Recognition of UPF0310 protein PH1033 by a designed minibinder

A loop phenylalanine, with a methionine beside it and lysines and arginines around it, marks the site on UPF0310 protein PH1033 against which a 71-residue minibinder was modelled. All structures and binding effects described here were computed rather than measured, and may be mistaken.

Target sequence: MTYWICITNRENWEVIKRHNVWGVPKKHKNTLSRVKPGDKLVIYVRQEKDKEGNLLEPKIVGIYEVTSEPYVDFSRIFKPHRGGKETYPYRVKIKPIKIGEINFKPLINDLKFIKNKKRWSMHFFGKAMRELPEEDYKLIEKLLL

Starting binder: GPTEAERRRAMREFKRAVRRYDRAKEEGSPAVPERAEELRRAIRNLERVSNGDDFGEVNPDLLREILAEIQ

The two are predicted to dock like this:
Amino acid sequence: MTYWICITNRENWEVIKRHNVWGVPKKHKNTLSRVKPGDKLVIYVRQEKDKEGNLLEPKIVGIYEVTSEPYVDFSRIFKPHRGGKETYPYRVKIKPIKIGEINFKPLINDLKFIKNKKRWSMHFFGKAMRELPEEDYKLIEKLLL
Amino acid sequence: GPTEAERRRAMREFKRAVRRYDRAKEEGSPAVPERAEELRRAIRNLERVSNGDDFGEVNPDLLREILAEIQ
Repeated sequence: MTYWICITNRENWEVIKRHNVWGVPKKHKNTLSRVKPGDKLVIYVRQEKDKEGNLLEPKIVGIYEVTSEPYVDFSRIFKPHRGGKETYPYRVKIKPIKIGEINFKPLINDLKFIKNKKRWSMHFFGKAMRELPEEDYKLIEKLLL
Repeated sequence: GPTEAERRRAMREFKRAVRRYDRAKEEGSPAVPERAEELRRAIRNLERVSNGDDFGEVNPDLLREILAEIQ
């Protein structure tokens, strides 16, 4: 069993909640191929700005369990960036374990996978998802209410 | 347009440039201005090849924050 943190935005977090699916683009196909039923997904929504320019801080918003093998589906349920054509077709089905909301930044100093505390966001840079140490998953699971 | 290989290379060079700049700053190296210029170039190149994709790979706010730091 593997623990994962999955990087998304607020628009696609709504899609995840509605459809109980996690999806990645082709460039992350190999990482997704390692996902198995019973794995846990921690959902991270990145820092964004809203229409008024207000900062929306990064948050942990959910924990899901994977319920399928990886599959391919080009249905247009996810929202592409800037009117693009991305469908995030490399997918797994998931079920919610916990839905909540905690700010991510206060956790940075306590998370083992974040080795560079000054440059913490670099640990997410260029990834759709990455493995979490069990210790980090247990901390997040405990704190997500 | 930019290839996937070009984007991966730009990403690696950016991450390397950040590490070299941070190390030079921590050590008080006289090379800090050179490392800052290398990092500026890596950021410009990364922005050029990324198509502004902010699905967790390139975040314009992160890059702007780094640019402000290294002025």

That phenylalanine, target F125, initially lay against binder M11, F14, L46, V58, L62 and L63. The binder's first helix also covered target M122, while the loop between its second and third helices ran past target K27, R46 and H81. Each round made one substitution in the current lead, the best design up to that point.

Round 1 made F55→K in the binder's loop, where the phenylalanine had rested against target T8, P25 and Y88. Predicted affinity increased, and the variant became the current lead. The lysine only grazed target R46, but binder E4 gained a salt bridge to target K27, and binder E57 settled against target H28 and K127, while binder L46 left F125. The benefit probably came from a resettling of the interface more than from the lysine's own contacts.

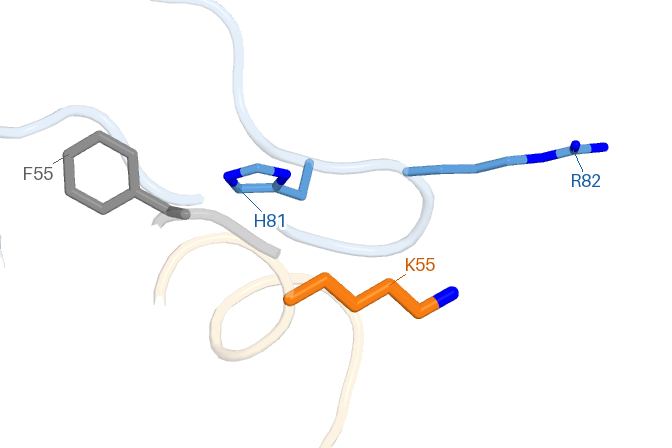
F55→K near target H81 and R82, with the old binder laid onto the new pose, the old side chain in gray, the new in orange and target residues in blue. Dashes in these pictures mark polar contacts in a single prediction; the text counts only contacts that most of the models share.

Round 2 tested E57→Q. This loop glutamate formed a salt bridge with target K27, hydrogen-bonded to H28 and lay against G126 and K127. The result was a predicted loss. Glutamine kept a backbone hydrogen bond to target G126 and could still hydrogen-bond to K27, but gave up H28 and K127. A neutral amide seemed a poor substitute for a carboxylate in such basic surroundings.

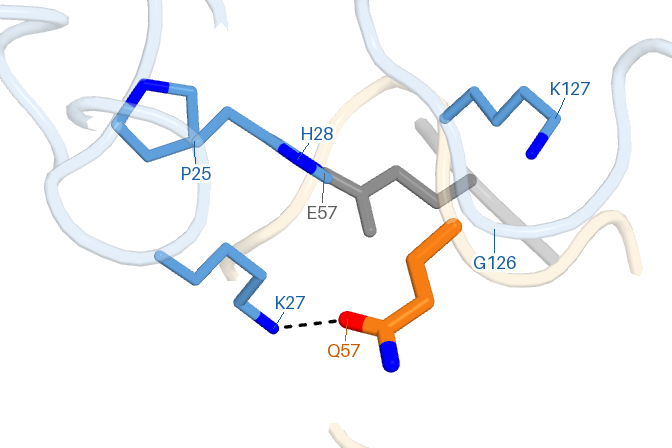
E57→Q with target P25, K27, H28, G126 and K127.

In round 3, L62→R replaced a third-helix leucine that touched target S121 and F125. The substitution was predicted to be tolerated, with binding about unchanged, and was not carried forward. Arginine retained both contacts, reached target W120 and hydrogen-bonded to Q47 and S121. It also brought a positive charge close to target K105, which may have cancelled the value of the new bonds.

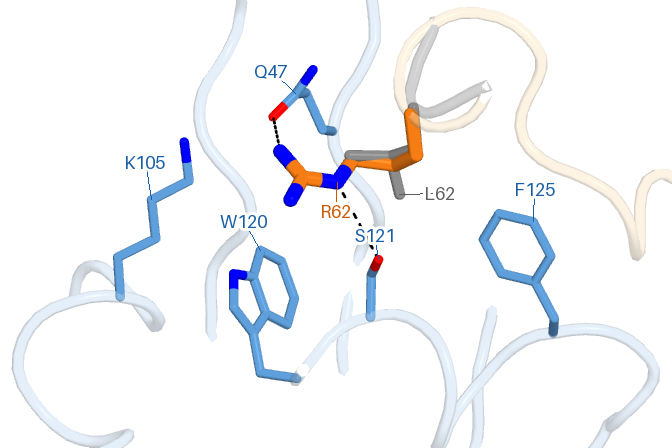
L62→R with target Q47, K105, W120, S121 and F125.

Farther along that helix, round 4 made E69→Y at a glutamate paired with target R119. Predicted affinity decreased sharply. The variant could not be placed reliably on the target, so the tyrosine's contacts were unknown, although removal of the salt bridge was a plausible cause.

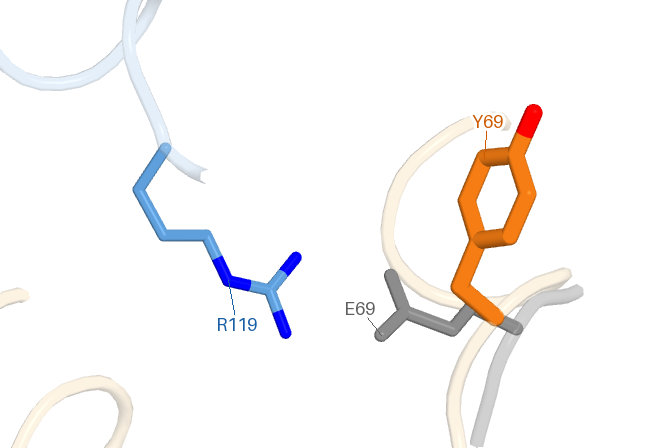
E69→Y near target R119, with the variant laid onto the earlier design's pose.

Round 5 returned to the binder glutamate that engaged target K27 and H28, this time with E57→V. The change was predicted to weaken binding. Valine kept only the contact and backbone hydrogen bond with target G126. As with glutamine, the main-chain bond survived while the salt bridge disappeared, which suggested that the charge itself mattered.

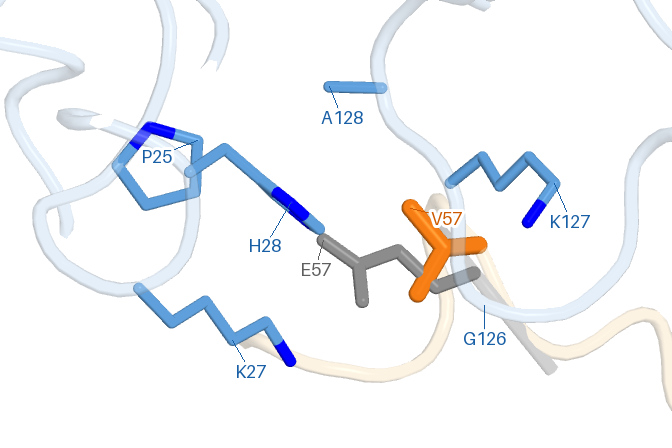
E57→V with target P25, K27, H28, G126, K127 and A128.

Round 6 introduced D53→Y at a loop aspartate that, in the current lead, sat against the like-charged target E86. A predicted loss followed. Tyrosine found no lasting partner, and the salt bridge from binder E4 to target K27 was lost. Any relief of charge repulsion was apparently outweighed, perhaps because the bulky ring unsettled the loop.

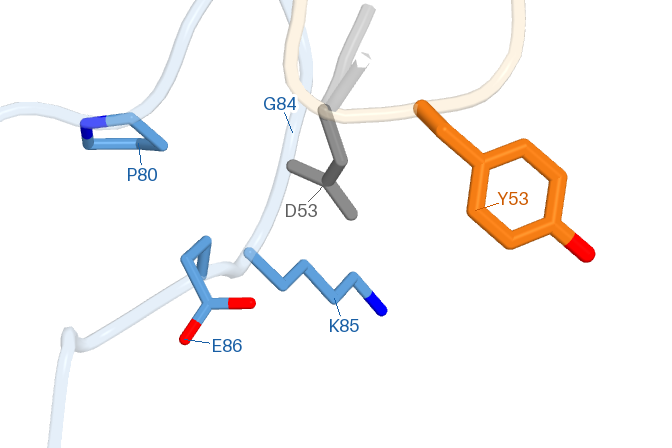
D53→Y with target P80, G84, K85 and E86.

In round 7, N59→I replaced a loop asparagine that hydrogen-bonded to the backbone of target Q47. Predicted affinity decreased. Isoleucine lay against target F125 instead, and the binder shifted, separating its K15 from target F125 and breaking the salt bridge between its E4 and target K27. The added nonpolar contact seemed not to repay this disturbance.

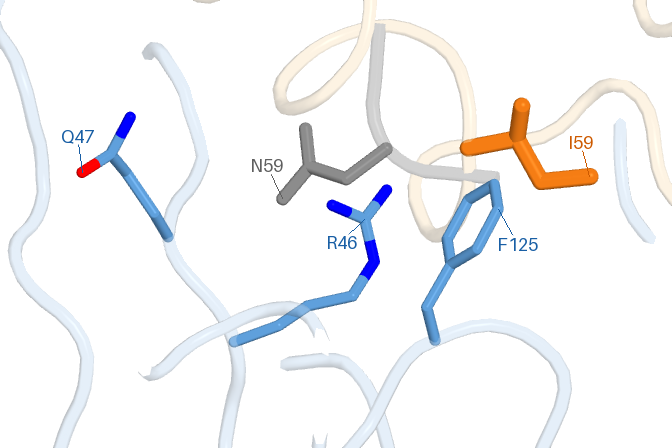
N59→I with target R46, Q47 and F125.

Round 8 put a smaller branched residue at the same link to target Q47, with N59→V. This was predicted to be severely damaging. Valine also met target F125, and the pose again moved, now costing binder E57 its hydrogen bond to target H28. Neither branched side chain could donate a hydrogen bond as asparagine had, though the contacts did not clearly explain why valine fared worse.

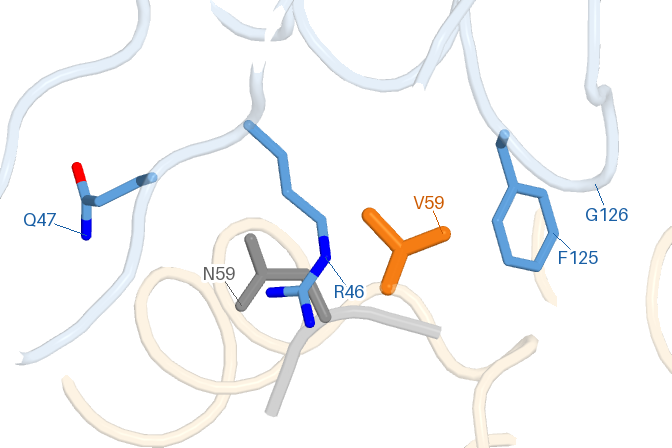
N59→V with target R46, Q47, F125 and G126.

Round 9 made K15→L in the first helix, where the lysine lay along target M122 and F125 and hydrogen-bonded to the F125 backbone. The predicted loss was large. Leucine made only glancing contact with target M122, and the bond from binder N59 to target Q47 was among those lost elsewhere. Lysine probably suited the position through its reach, with a long nonpolar stem and a polar tip.

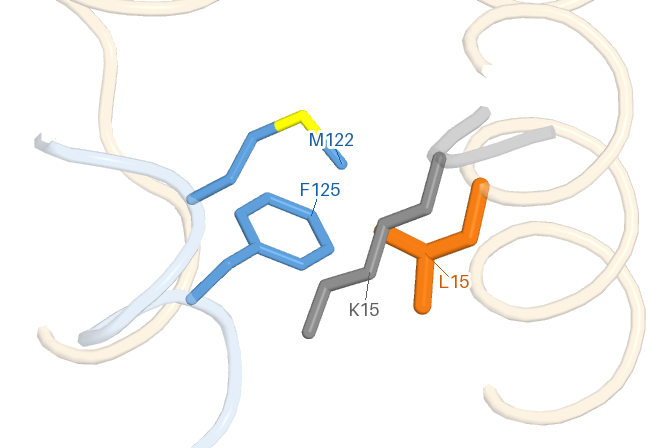
K15→L with target M122 and F125.

In round 10, G56→L added a side chain to a loop position that had only brushed target R46. The substitution was predicted to weaken binding. Leucine reached target N9 and Y88, but binder K15 lost its hold on target F125, and binder E4 its salt bridge. Glycine may have allowed a loop shape that a larger residue could not adopt without displacing other contacts.

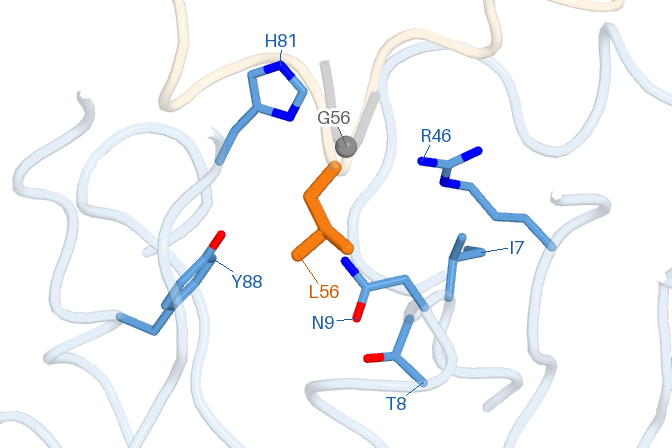
G56→L with target I7, T8, N9, R46, H81 and Y88.

Round 11 revisited the binder leucine beside target S121 and F125 with L62→D. Predicted affinity increased greatly, and this design, which also carried K55, became the current lead. Aspartate preserved both contacts and added a hydrogen bond to target Q47. Binder E65 gained a salt bridge to target K105, and binder N59 and D61 met target R46 and E48, respectively, although binder K15 let go of F125. Arginine had also bonded to Q47 without a net benefit, so that bond alone was an unlikely explanation. A short, acidic side chain probably let the third helix sit more favorably near target K105.

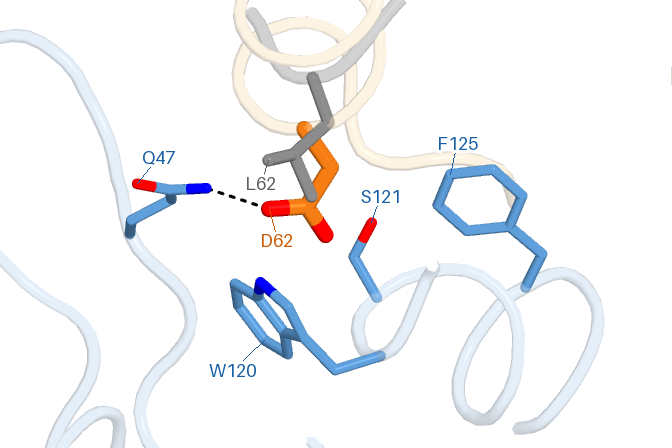
L62→D with target Q47, W120, S121 and F125.

Round 12 tested D54→M. In the current lead, this loop aspartate hydrogen-bonded to target T8, N12 and the backbone of N9, and lay against R46. The outcome was a large predicted loss. Methionine made no persistent contact with the target, presumably because its thioether could not replace a compact carboxylate as the acceptor in that hydrogen-bond network.

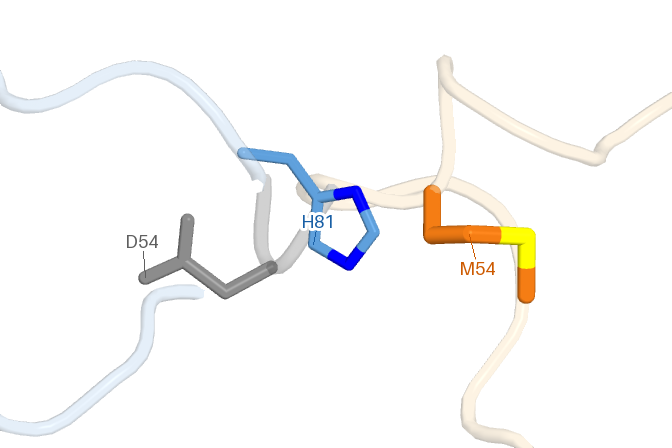
D54→M near target H81, with the old binder laid onto the new pose.

In round 13, E65→H altered the third-helix glutamate that bonded to target Q47 and paired with K105. Predicted affinity fell. Histidine made only marginal contact with either residue. Being mostly uncharged at neutral pH, it was probably unable to hold the lysine as the carboxylate had.

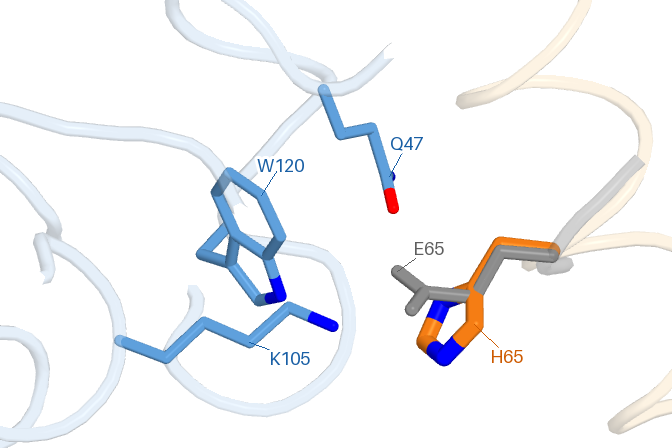
E65→H with target Q47, K105 and W120.

Round 14 made F14→N in the first helix, where the aromatic ring rested on target M122 and F125. This was predicted to weaken binding greatly. Asparagine scarcely reached M122 and no longer met F125. The small polar amide likely left the nonpolar center of the site poorly covered, even though binder L46 regained contact with target F125.

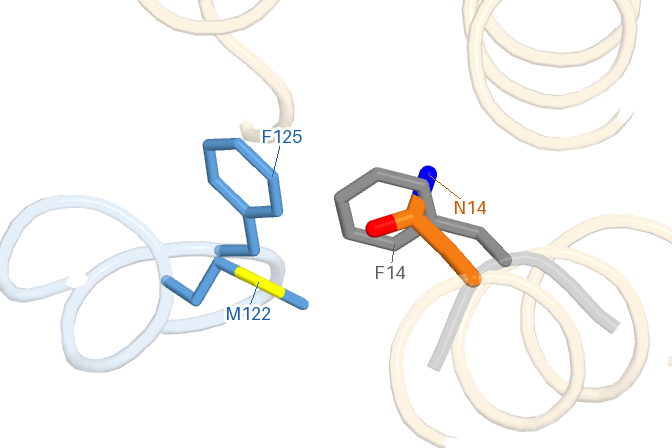
F14→N with target M122 and F125.

Round 15 tried N59→F at the loop asparagine, which now touched target R46 as well as bonding to the Q47 backbone. A large predicted loss resulted. The ring nestled among target I7, R46, F124 and F125, but the bond to Q47 vanished, as did the backbone bond between binder E57 and target G126. Here too, nonpolar contact appeared to come at the expense of the loop's alignment.

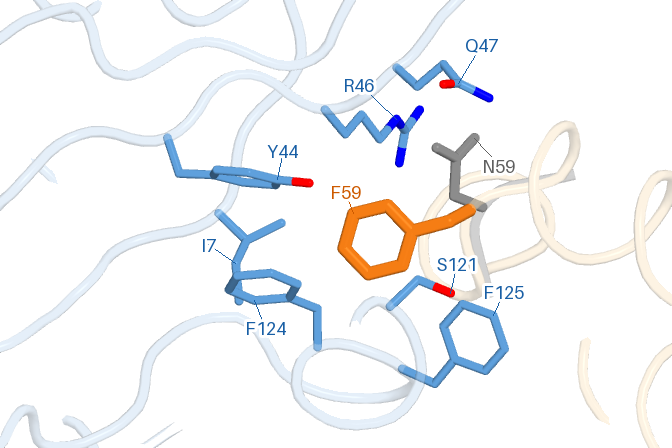
N59→F with target I7, Y44, R46, Q47, S121, F124 and F125.

In round 16, V18→M lengthened a first-helix side chain lying against target R119 and M122. The change was predicted to be damaging. Methionine touched the same residues, so the contacts did not explain the result. Compact valine may simply have fitted the space with less cost in side-chain freedom.

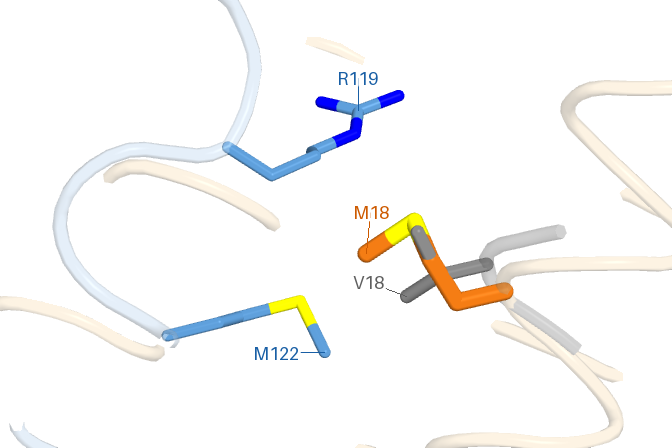
V18→M with target R119 and M122.

Round 17 made Y21→L at a first-helix tyrosine that only skimmed target R119. Predicted affinity dropped steeply. Leucine had no stable partner, and the binder shifted, bringing its P60 against target H81 while its E4 and E57 lost their salt bridges to target K27. The tyrosine's slight direct contact could hardly account for this, and it may instead have supported the binder's own structure or its orientation on the site.

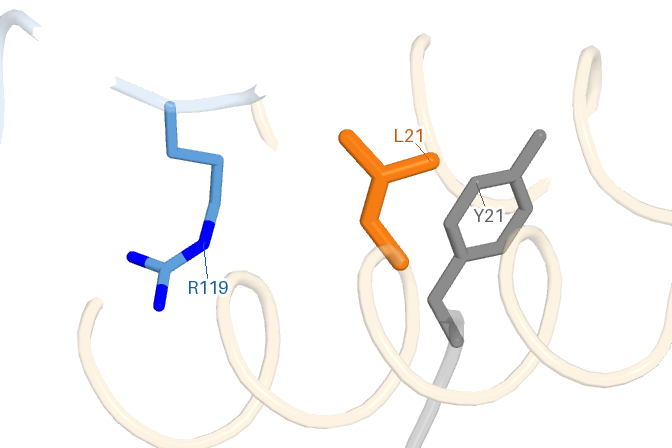
Y21→L with target R119.

Round 18 changed the adjacent binder residue with D22→G, replacing an aspartate salt-bridged to target R119. The substitution was predicted to be highly damaging. Glycine was left with little contact to R119, and the pose moved. Binder N59 and P60 met target H81, while binder E57 lost its bonds to target K27 and G126. The salt bridge had probably helped to orient the helix, which glycine may also have made less stable.

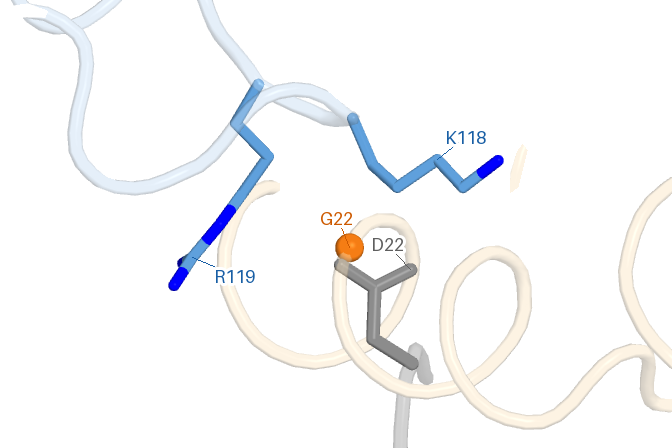
D22→G with target K118 and R119.

In round 19, N59→S shortened the binder residue that lay against target R46 and bonded to the Q47 backbone. The result was a predicted loss. Serine kept both interactions, but binder E57 lost its backbone bond to target G126, and binder K15 and D53 came near the like charges of target K127 and E86. Bonding to Q47 was therefore not sufficient, and asparagine's length and shape probably helped to position the surrounding loop.

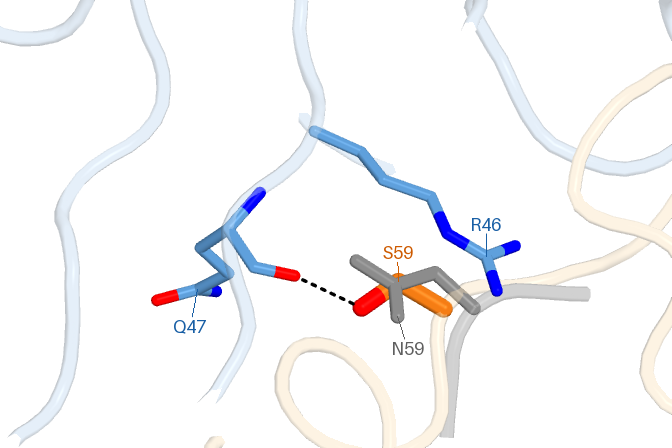
N59→S with target R46 and Q47.

The best design overall was the one from round 11, which combined F55→K and L62→D and showed a large predicted gain over the starting binder.

Final binder: GPTEAERRRAMREFKRAVRRYDRAKEEGSPAVPERAEELRRAIRNLERVSNGDDKGEVNPDDLREILAEIQ

Its interface was modelled with confidence. In that model, binder K55 lay against target W22 and Y88 and hydrogen-bonded to the backbone of G23, contacts it had not shown when first introduced.

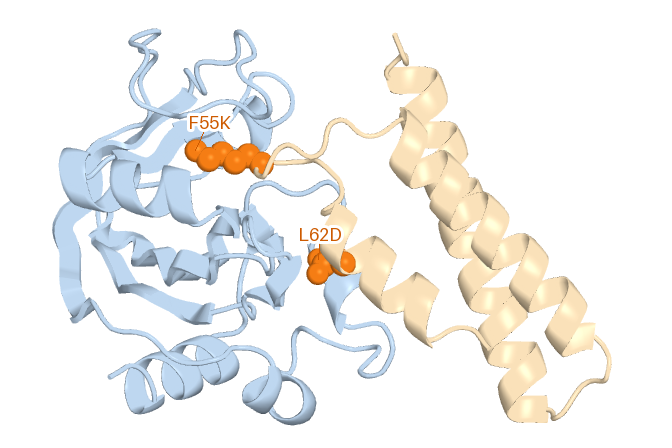
The whole final complex, with the target in pale blue, the binder in pale orange and the side chains that differ from the start as orange spheres.

Taken together, the predictions favored a nonpolar center bordered by acidic side chains. On the binder's first helix, aromatic F14 covered target M122 and F125, and compact V18 fitted against target R119 and M122. Binder M11, V58, L63 and I66 also touched F125, but were never varied. Around this center, the models preferred carboxylates at binder positions 22 and 69 for target R119, at 57 for target K27 and at 65 for target K105. At binder position 62, beside target Q47, they preferred aspartate to leucine or arginine.

In the binder's loop, the predictions favored aspartates at 53 and 54, lysine over phenylalanine at 55, glycine at 56 and asparagine at 59. They argued against removing the acidic partners of the target's basic residues, against placing leucine at binder K15 or Y21 despite those residues' modest final contacts, and against trading the loop's polar or flexible residues for hydrophobic ones, even where these touched more of the target.